The starting design was an 89-residue minibinder that rested mainly on its second and fourth helices against a DUF448 domain-containing protein from an Actinomycetota bacterium. Every structure and outcome described here was computed, not measured in the laboratory.

Target sequence: MSVTRMCVGCRNRSTTDSLIRVVCEDLQVIVDRNRTHGGRGAYVHCNLECVQSAAIRKALPRALRVSALLDLQALIAYVTQESEVINR

Starting binder sequence: QLSERRRRLIEKQRKLIKAFPKDANVFARILRNMAAKGGIPPPGPPPKSEEEAARESEELIERLPEDQLEDALIFMMSMGPKTAKKILQ

A model of the two together, with the target as the first chain:
């Protein structure tokens, strides 16, 4: 089953195998690796440029239905660590 | 010569760079990406330490146009929004 979603950073549609799902907990954006989190999520490419774009354009707060500045530290750490490790 | 608004943005970003030293490598990457989109070449090879990253970040913010500085500030605040708000008041 092939599902497509839009990356909130670059706004291109991709299959979900090239995207990471993120959710909001206590104003922190966390990665839902197993896609098992209920509730509202958003999708973004696993790279710093897309995360940066999503943060600047307020796309992440809008997609996650949060009206405050989100803490992106964990998401940023995830995409910077994954780009170094996954490309093995 | 920098405008007064641009100088205030640079000051805020210097405060955040100093306040989040463990994020220095991420800040430098963000600023390099923004500078590249504006055609500004990086000052040298990627930094090898947090200290080099912080110095590079301070150099890059002096070269960015004002709109990119505003974008960089938003992103830096997202690294710790509560702490950033206290620092910048």
């Amino acid at each position: 089953m092939s599902v497509t979603r839009m990356c909130v950073g670059c706004r291109n549609r991709s299959t979900t195998d090239s995207l990471i799902r993120v959710v909001c907990e206590d104003l922190q954006v966390i990665v839902d690796r197993n896609r098992t989190h209920g509730g509202r999520g958003a999708y973004v490419h696993c790279n710093l440029e897309c995360v940066q774009s999503a943060a600047i354009r307020k796309a992440l707060p809008r997609a996650l239905r949060v009206s405050a500045l989100l803490d992106l530290q964990a998401l940023i750490a995830y995409v910077t660590q994954e780009s170094e490790v996954i490309n093995r | 010569q920098l405008s007064e608004r641009r100088r205030r943005l640079i000051e805020k970003q210097r405060k955040l760079i100093k306040a989040f030293p463990k994020d220095a490598n991420v800040f430098a990457r963000i600023l390099r990406n923004m500078a590249a989109k504006g055609g500004i070449p990086p000052p040298g090879p990627p930094p090898k330490s947090e200290e080099e990253a912080a110095r590079e970040s301070e150099e890059l913010i002096e070269r960015l146009p004002e709109d990119q500085l505003e974008d960089a500030l938003i992103f830096m605040m997202s690294m710790g929004p509560k702490t950033a708000k206290k620092i910048l008041q």

From binder helix 2, V26 lay against target I76, while R29 and I30 met target L48. From helix 4, F75 reached target L48, V51, Q52, A55 and I76, with binder D71 against target I56 and binder M79 against target I76. Along a target loop, binder S78 formed a backbone-to-backbone hydrogen bond with L72, binder M77 touched L69, and binder P81 touched L69 and the target's own D71. Each trial mutated the binder and was compared with the parent sequence, the best found up to that point.

Trial 1 combined N33→F in helix 2, D71→N in helix 4 and P81→K in helix 5, and was predicted to diminish binding greatly. In the parent, these residues had grazed target Q52, met target I56 and leaned on the target loop, respectively. The variant could not be placed reliably, so no single mutation could be blamed.

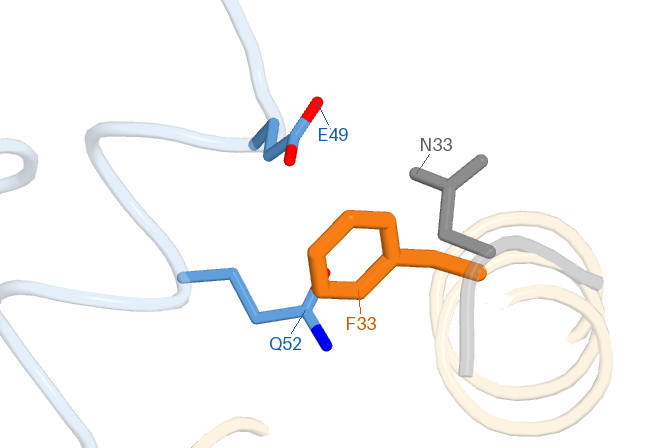
N33→F, laid onto the parent's pose near target E49 and Q52, with the old side chain gray, the new one orange and target residues blue. In every panel, a dashed line is a polar contact in that particular model; the text goes by what most predictions agree on, which may be fewer bonds.

Trial 2 made I30→V in helix 2, and predicted affinity increased. Valine kept the contact with target L48 and added one with Q52. It is branched like isoleucine but one carbon shorter, which may have let the helix settle more comfortably. The variant became the parent sequence.

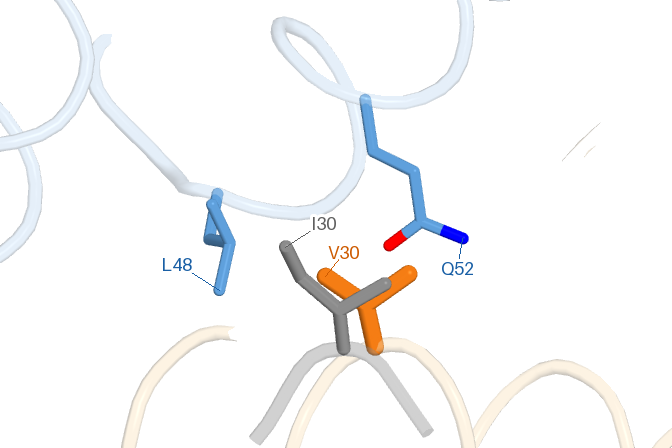
I30→V with target L48 and Q52.

In trial 3, D71→Y in helix 4 brought a large predicted loss. Tyrosine lay against target I56 just as aspartate had, so the contacts did not explain the result. The ring's bulk or the missing negative charge could have mattered.

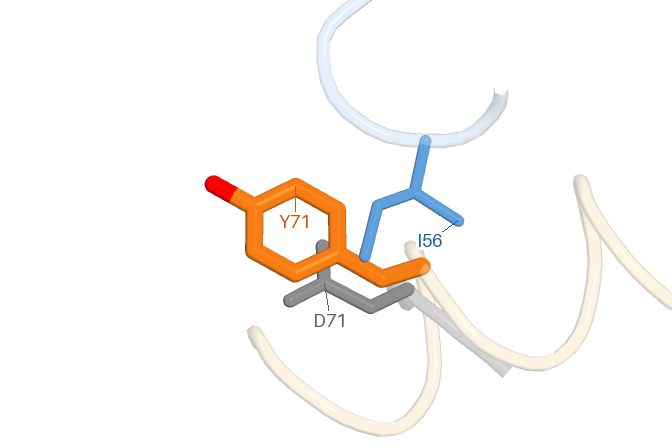
Binder D71→Y with target I56.

Trial 4 paired S78→Q with M79→L in helix 4, and the modelled interface improved. Glutamine retained the backbone bond to target L72, added a hydrogen bond to the backbone of A55, and lay against A55, L69 and L72. Its length and amide tip suit a site offering both nonpolar surface and an accessible backbone. L79 only brushed target D71, Q73 and I76, whereas methionine had rested on the last two. Elsewhere, binder N33 gained a hydrogen bond to target Q52, and binder I74 reached target K58. Glutamine was a plausible source of the gain, though it was not tested alone. Both mutations were carried forward.

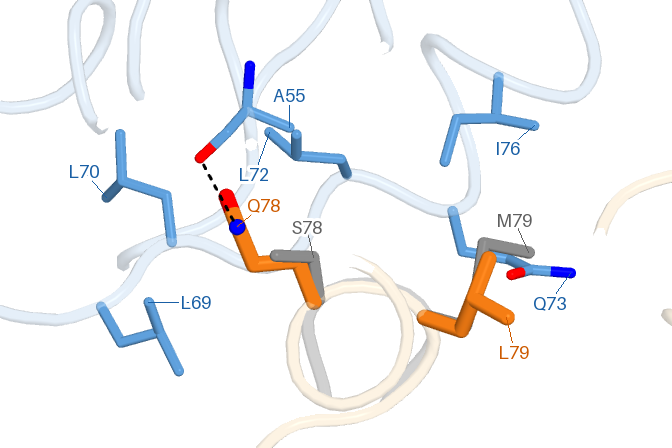
S78→Q and M79→L with target A55, L69, L70, L72, Q73 and I76.

Trial 5, F75→W in helix 4, was expected to hurt severely. Phenylalanine had nestled among target Q52, A55 and I76, but with tryptophan no dependable binding arrangement emerged. The site probably lacked room for a double ring.

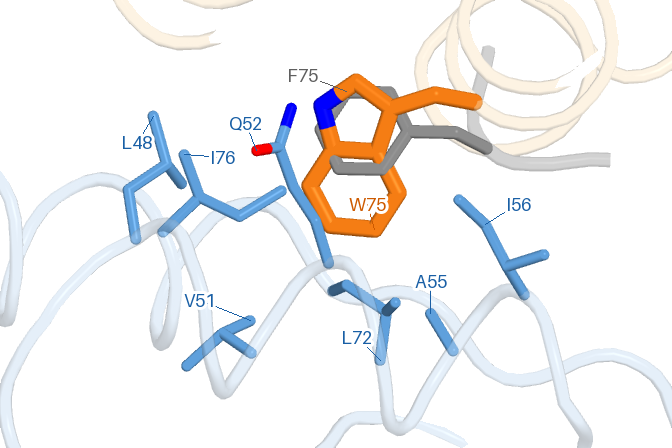
F75→W amid target residues including Q52, A55 and I76.

Trial 6 placed G80→M in the loop after helix 4, and predicted affinity fell steeply. Glycine had skimmed target D71. Methionine lay against target Q73 instead, and binder D23 lost its hydrogen bond to that residue. A side chain here may have crowded Q73 or strained a turn that relied on glycine's flexibility.

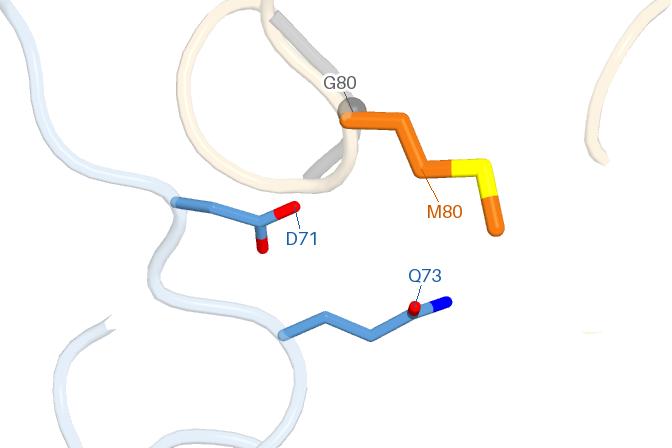
G80→M with target D71 and Q73.

With Q13→L in helix 1, trial 7 left predicted binding essentially unchanged. Neither residue made a lasting contact with the target, so the added hydrophobicity had no evident partner. The parent was retained.

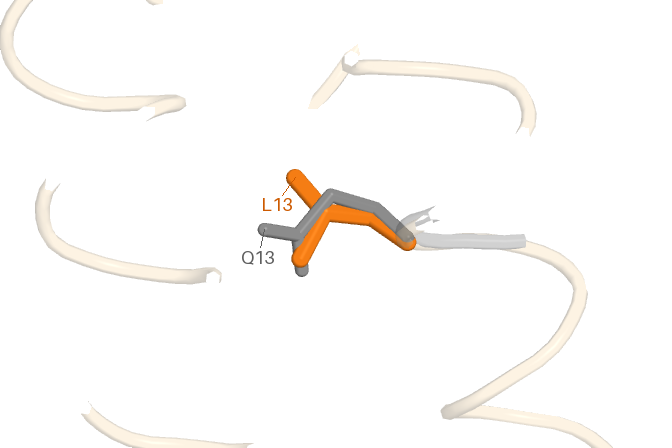
Q13→L, with no target residue close enough to be drawn.

Trial 8 combined D23→Q in the loop before helix 2, R29→Q within that helix, and G80→M, and the modelled interface deteriorated. The hydrogen bond from position 23 to target Q73 faded to a light touch, Q29 still met target L48, and M80 grazed target D71 and Q73. G80→M was the natural suspect, since alone it had caused an even larger predicted loss.

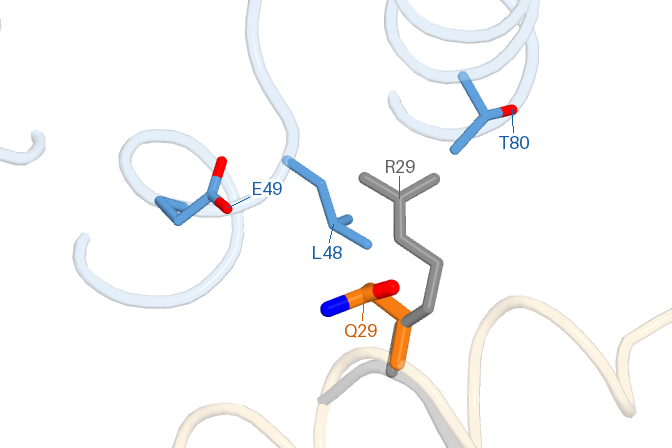
R29→Q with target L48, E49 and T80.

Trial 9 introduced D23→P and R29→Y, for a large predicted loss. Aspartate had bonded to target Q73 and arginine had lain against target L48, but the variant's position on the target was uncertain. Proline restricts the backbone and tyrosine replaces a flexible chain with a rigid ring, so either could have disturbed the fit.

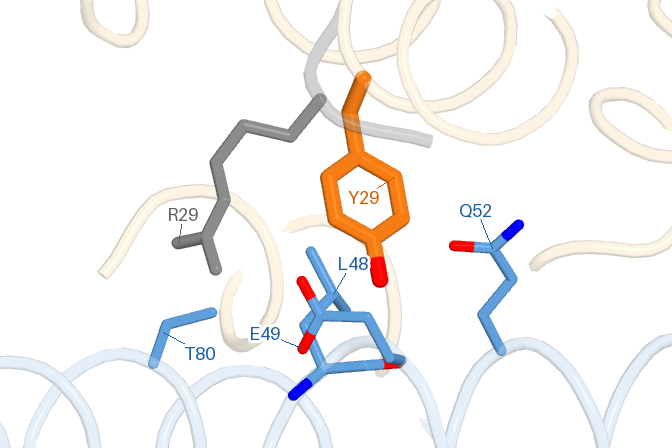
R29→Y, laid onto the parent's pose near target L48, E49, Q52 and T80.

Trial 10 brought together Q1→N at the N-terminus, D23→Q and M34→L in helix 2, and was predicted to boost binding. Position 1 had no persistent contact in either form. Q23 gave up the hydrogen bond to target Q73, and L34 only brushed target Q52 and I56, where methionine had rested on I56. Binder L79 gained a backbone hydrogen bond to target Q73, while binder V30 lost touch with target L48. The credit could not be divided, but the bond from D23 was evidently dispensable in this combination. All three mutations entered the parent sequence.

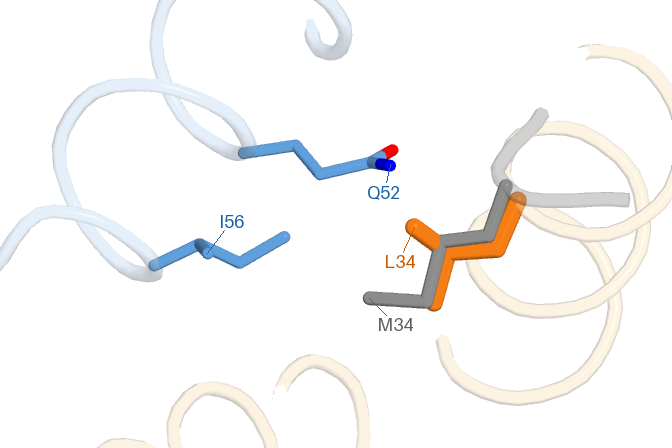
M34→L with target Q52 and I56.

In trial 11, L34→Q, D71→F and Q78→W were predicted to diminish binding sharply. No trustworthy complex was obtained. Binder positions 34 and 71, both beside target I56, had become polar and aromatic, respectively. Tryptophan also removed the amide with which Q78 had bonded to target A55. Any of these changes could have contributed.

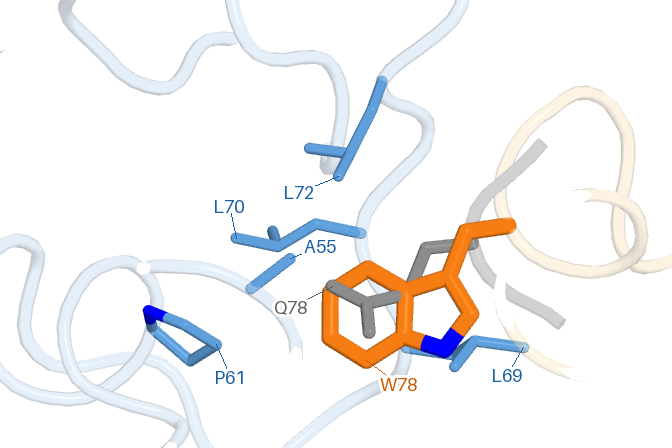
Q78→W with target A55, P61, L69, L70 and L72.

Trial 12 restored isoleucine with V30→I, and the modelled interface deteriorated greatly. I30 touched target L48 as well as Q52, and binder M77 settled against target L69, but binder I74 lost target K58. The extra carbon may have shifted the way the helices were seated. Valine had now been favored over isoleucine in two backgrounds, even though here it reached less of the target.

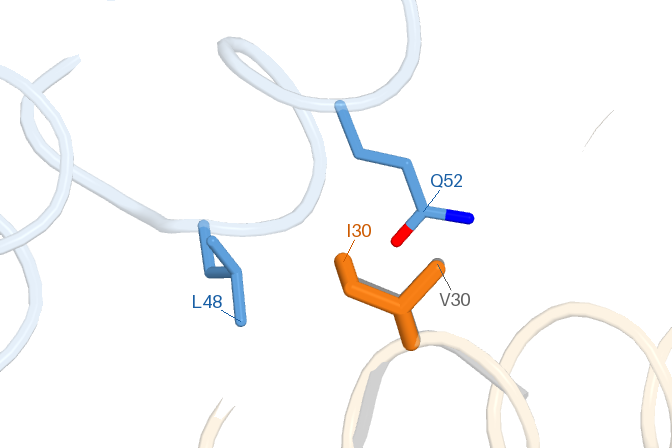
V30→I with target L48 and Q52.

Trial 13 combined R29→Q, I74→T in helix 4 and K82→E in helix 5, with no appreciable change in predicted affinity. Q29 kept target L48, T74 kept target I56 and K58, and position 82 still had no regular partner. Binder V30 regained target L48. Unless opposing effects cancelled, these positions tolerated changes in charge or polarity. The mutations were not kept.

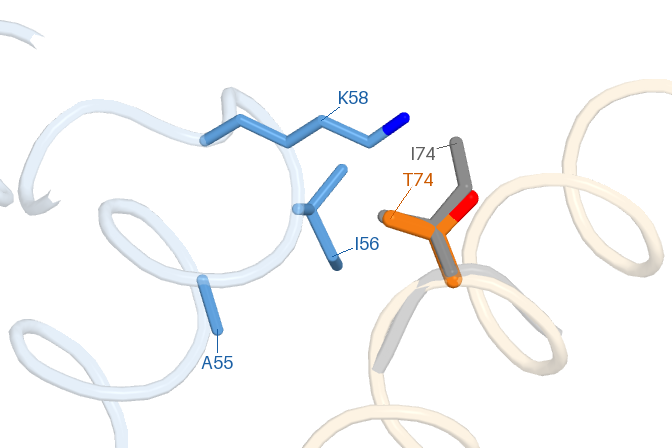
I74→T with target A55, I56 and K58.

Trial 14 made L34→V, and predicted affinity decreased. Valine grazed target Q52 and I56 as leucine had. Binder V30 gained a backbone hydrogen bond to target Q52, and binder N33 and M77 pressed against target Q52 and L69, respectively, but binder L79 lost its backbone bond to target Q73. Valine is shorter and less favorable in helices than leucine, so it may have altered the fit indirectly.

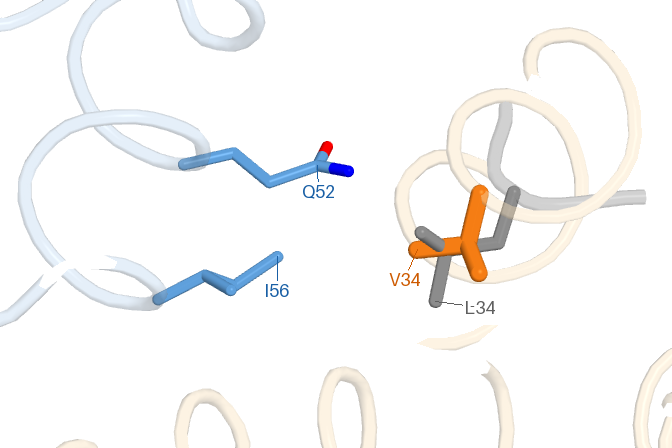
L34→V with target Q52 and I56.

Trial 15 joined Q23→S to V26→M and N33→P in helix 2, and was expected to hurt considerably. The parent's residues had brushed target Q73, rested on target I76 and bonded to target Q52, respectively. The variant had no well-defined placement. Proline can break a helix and could not replace asparagine's side-chain bond, making it a likely but unproven cause.

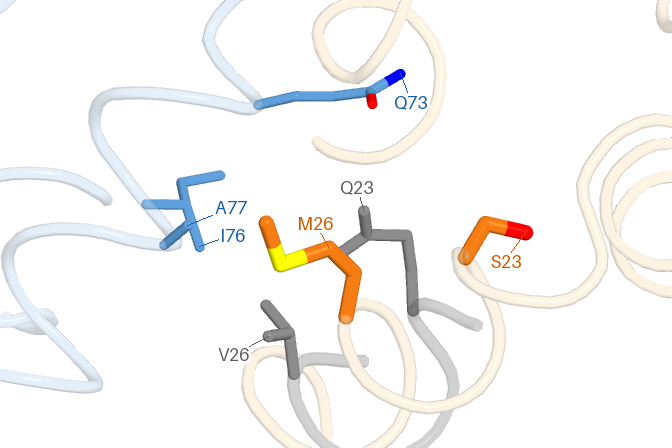
V26→M and Q23→S with target Q73, I76 and A77.

Trial 16 tested L34→N, D71→I and F75→Y, and predicted affinity dropped heavily. The complex was too uncertain for new contacts to be read. The first two mutations changed the polarity beside target I56, while the third added a hydroxyl to the ring seated among target Q52, A55 and I76. Burying that group could have been costly, although its effect was not isolated.

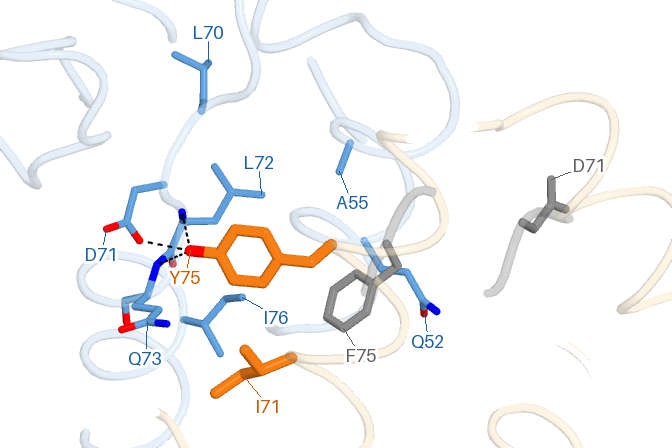
F75→Y and binder D71→I amid target residues including Q52, A55 and I76.

In trial 17, M77→T in helix 4 was predicted to be roughly neutral. Both side chains made only glancing contact with target L69, suggesting that methionine's length contributed little. The parent stayed in place.

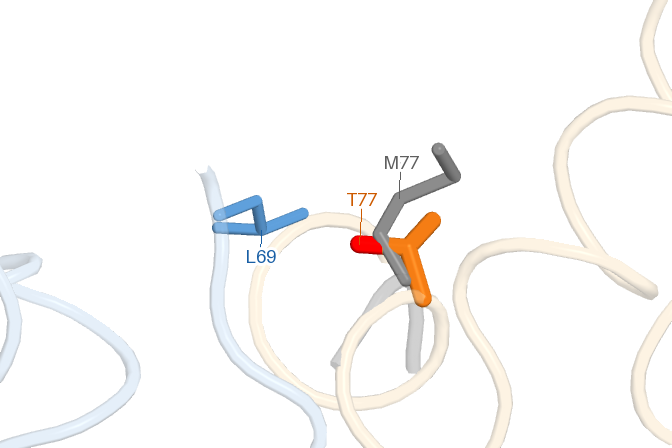
M77→T with target L69.

Trial 18 made L79→T in helix 4, for a predicted gain. Threonine kept the backbone hydrogen bond to target Q73 but gave up leucine's nonpolar contacts with Q73 and I76. The contacts alone did not account for the improvement, though a small polar residue may have sat more easily beside the target's glutamine. T79 joined the parent sequence.

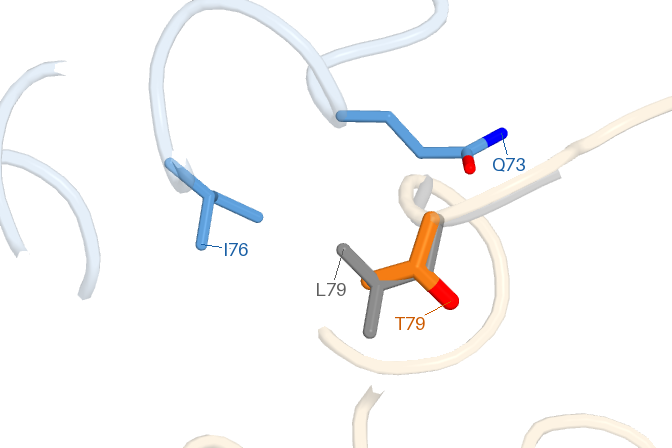
L79→T with target Q73 and I76.

Trial 19, M77→L, left the modelled interface about as good as before. Leucine skimmed target L69 as methionine had, again suggesting a tolerant position. Binder T79 lost its backbone bond to target Q73 without a clear penalty, so that bond did not appear indispensable. The mutation was not adopted.

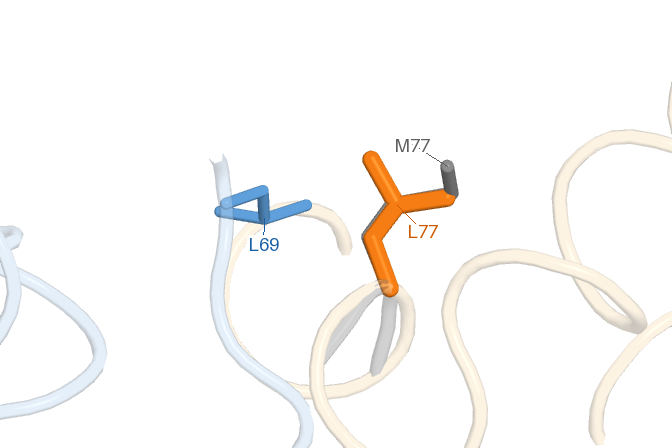
M77→L with target L69.

The best design overall came from trial 18. It differed from the start by Q1→N, D23→Q, I30→V, M34→L, S78→Q and M79→T, and had a confidently modelled interface with much stronger predicted binding.

Final binder sequence: NLSERRRRLIEKQRKLIKAFPKQANVFARVLRNLAAKGGIPPPGPPPKSEEEAARESEELIERLPEDQLEDALIFMMQTGPKTAKKILQ

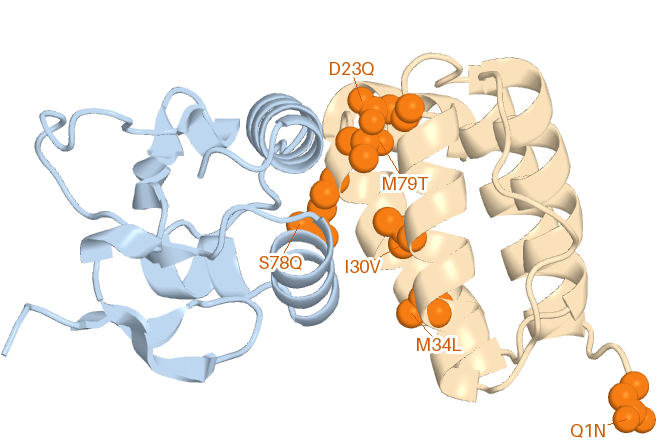
The final complex, with the target pale blue, the binder pale orange and the side chains that differ from the start as orange spheres.

Against this target, the predictions favored a close fit over added bulk. On binder helix 4, they favored phenylalanine at 75 against target Q52, A55 and I76, glutamine at 78 bonding to the backbones of target A55 and L72, and a small threonine at 79 beside target Q73. Aspartate at binder 71 remained the preferred partner for target I56, and glycine was preferred at binder 80. On helix 2, valine was favored over isoleucine at 30, and leucine over valine at 34. Binder V26 against target L48 and I76, N33 bonded to target Q52, and P81 against the target loop also carried the interface, though none was tested alone. Binder positions 13 and 77 appeared tolerant, as did 29, 74 and 82 in one combination. The predictions argued most clearly against tyrosine at binder 71, tryptophan at 75, methionine at 80 and the extra carbon of isoleucine at 30.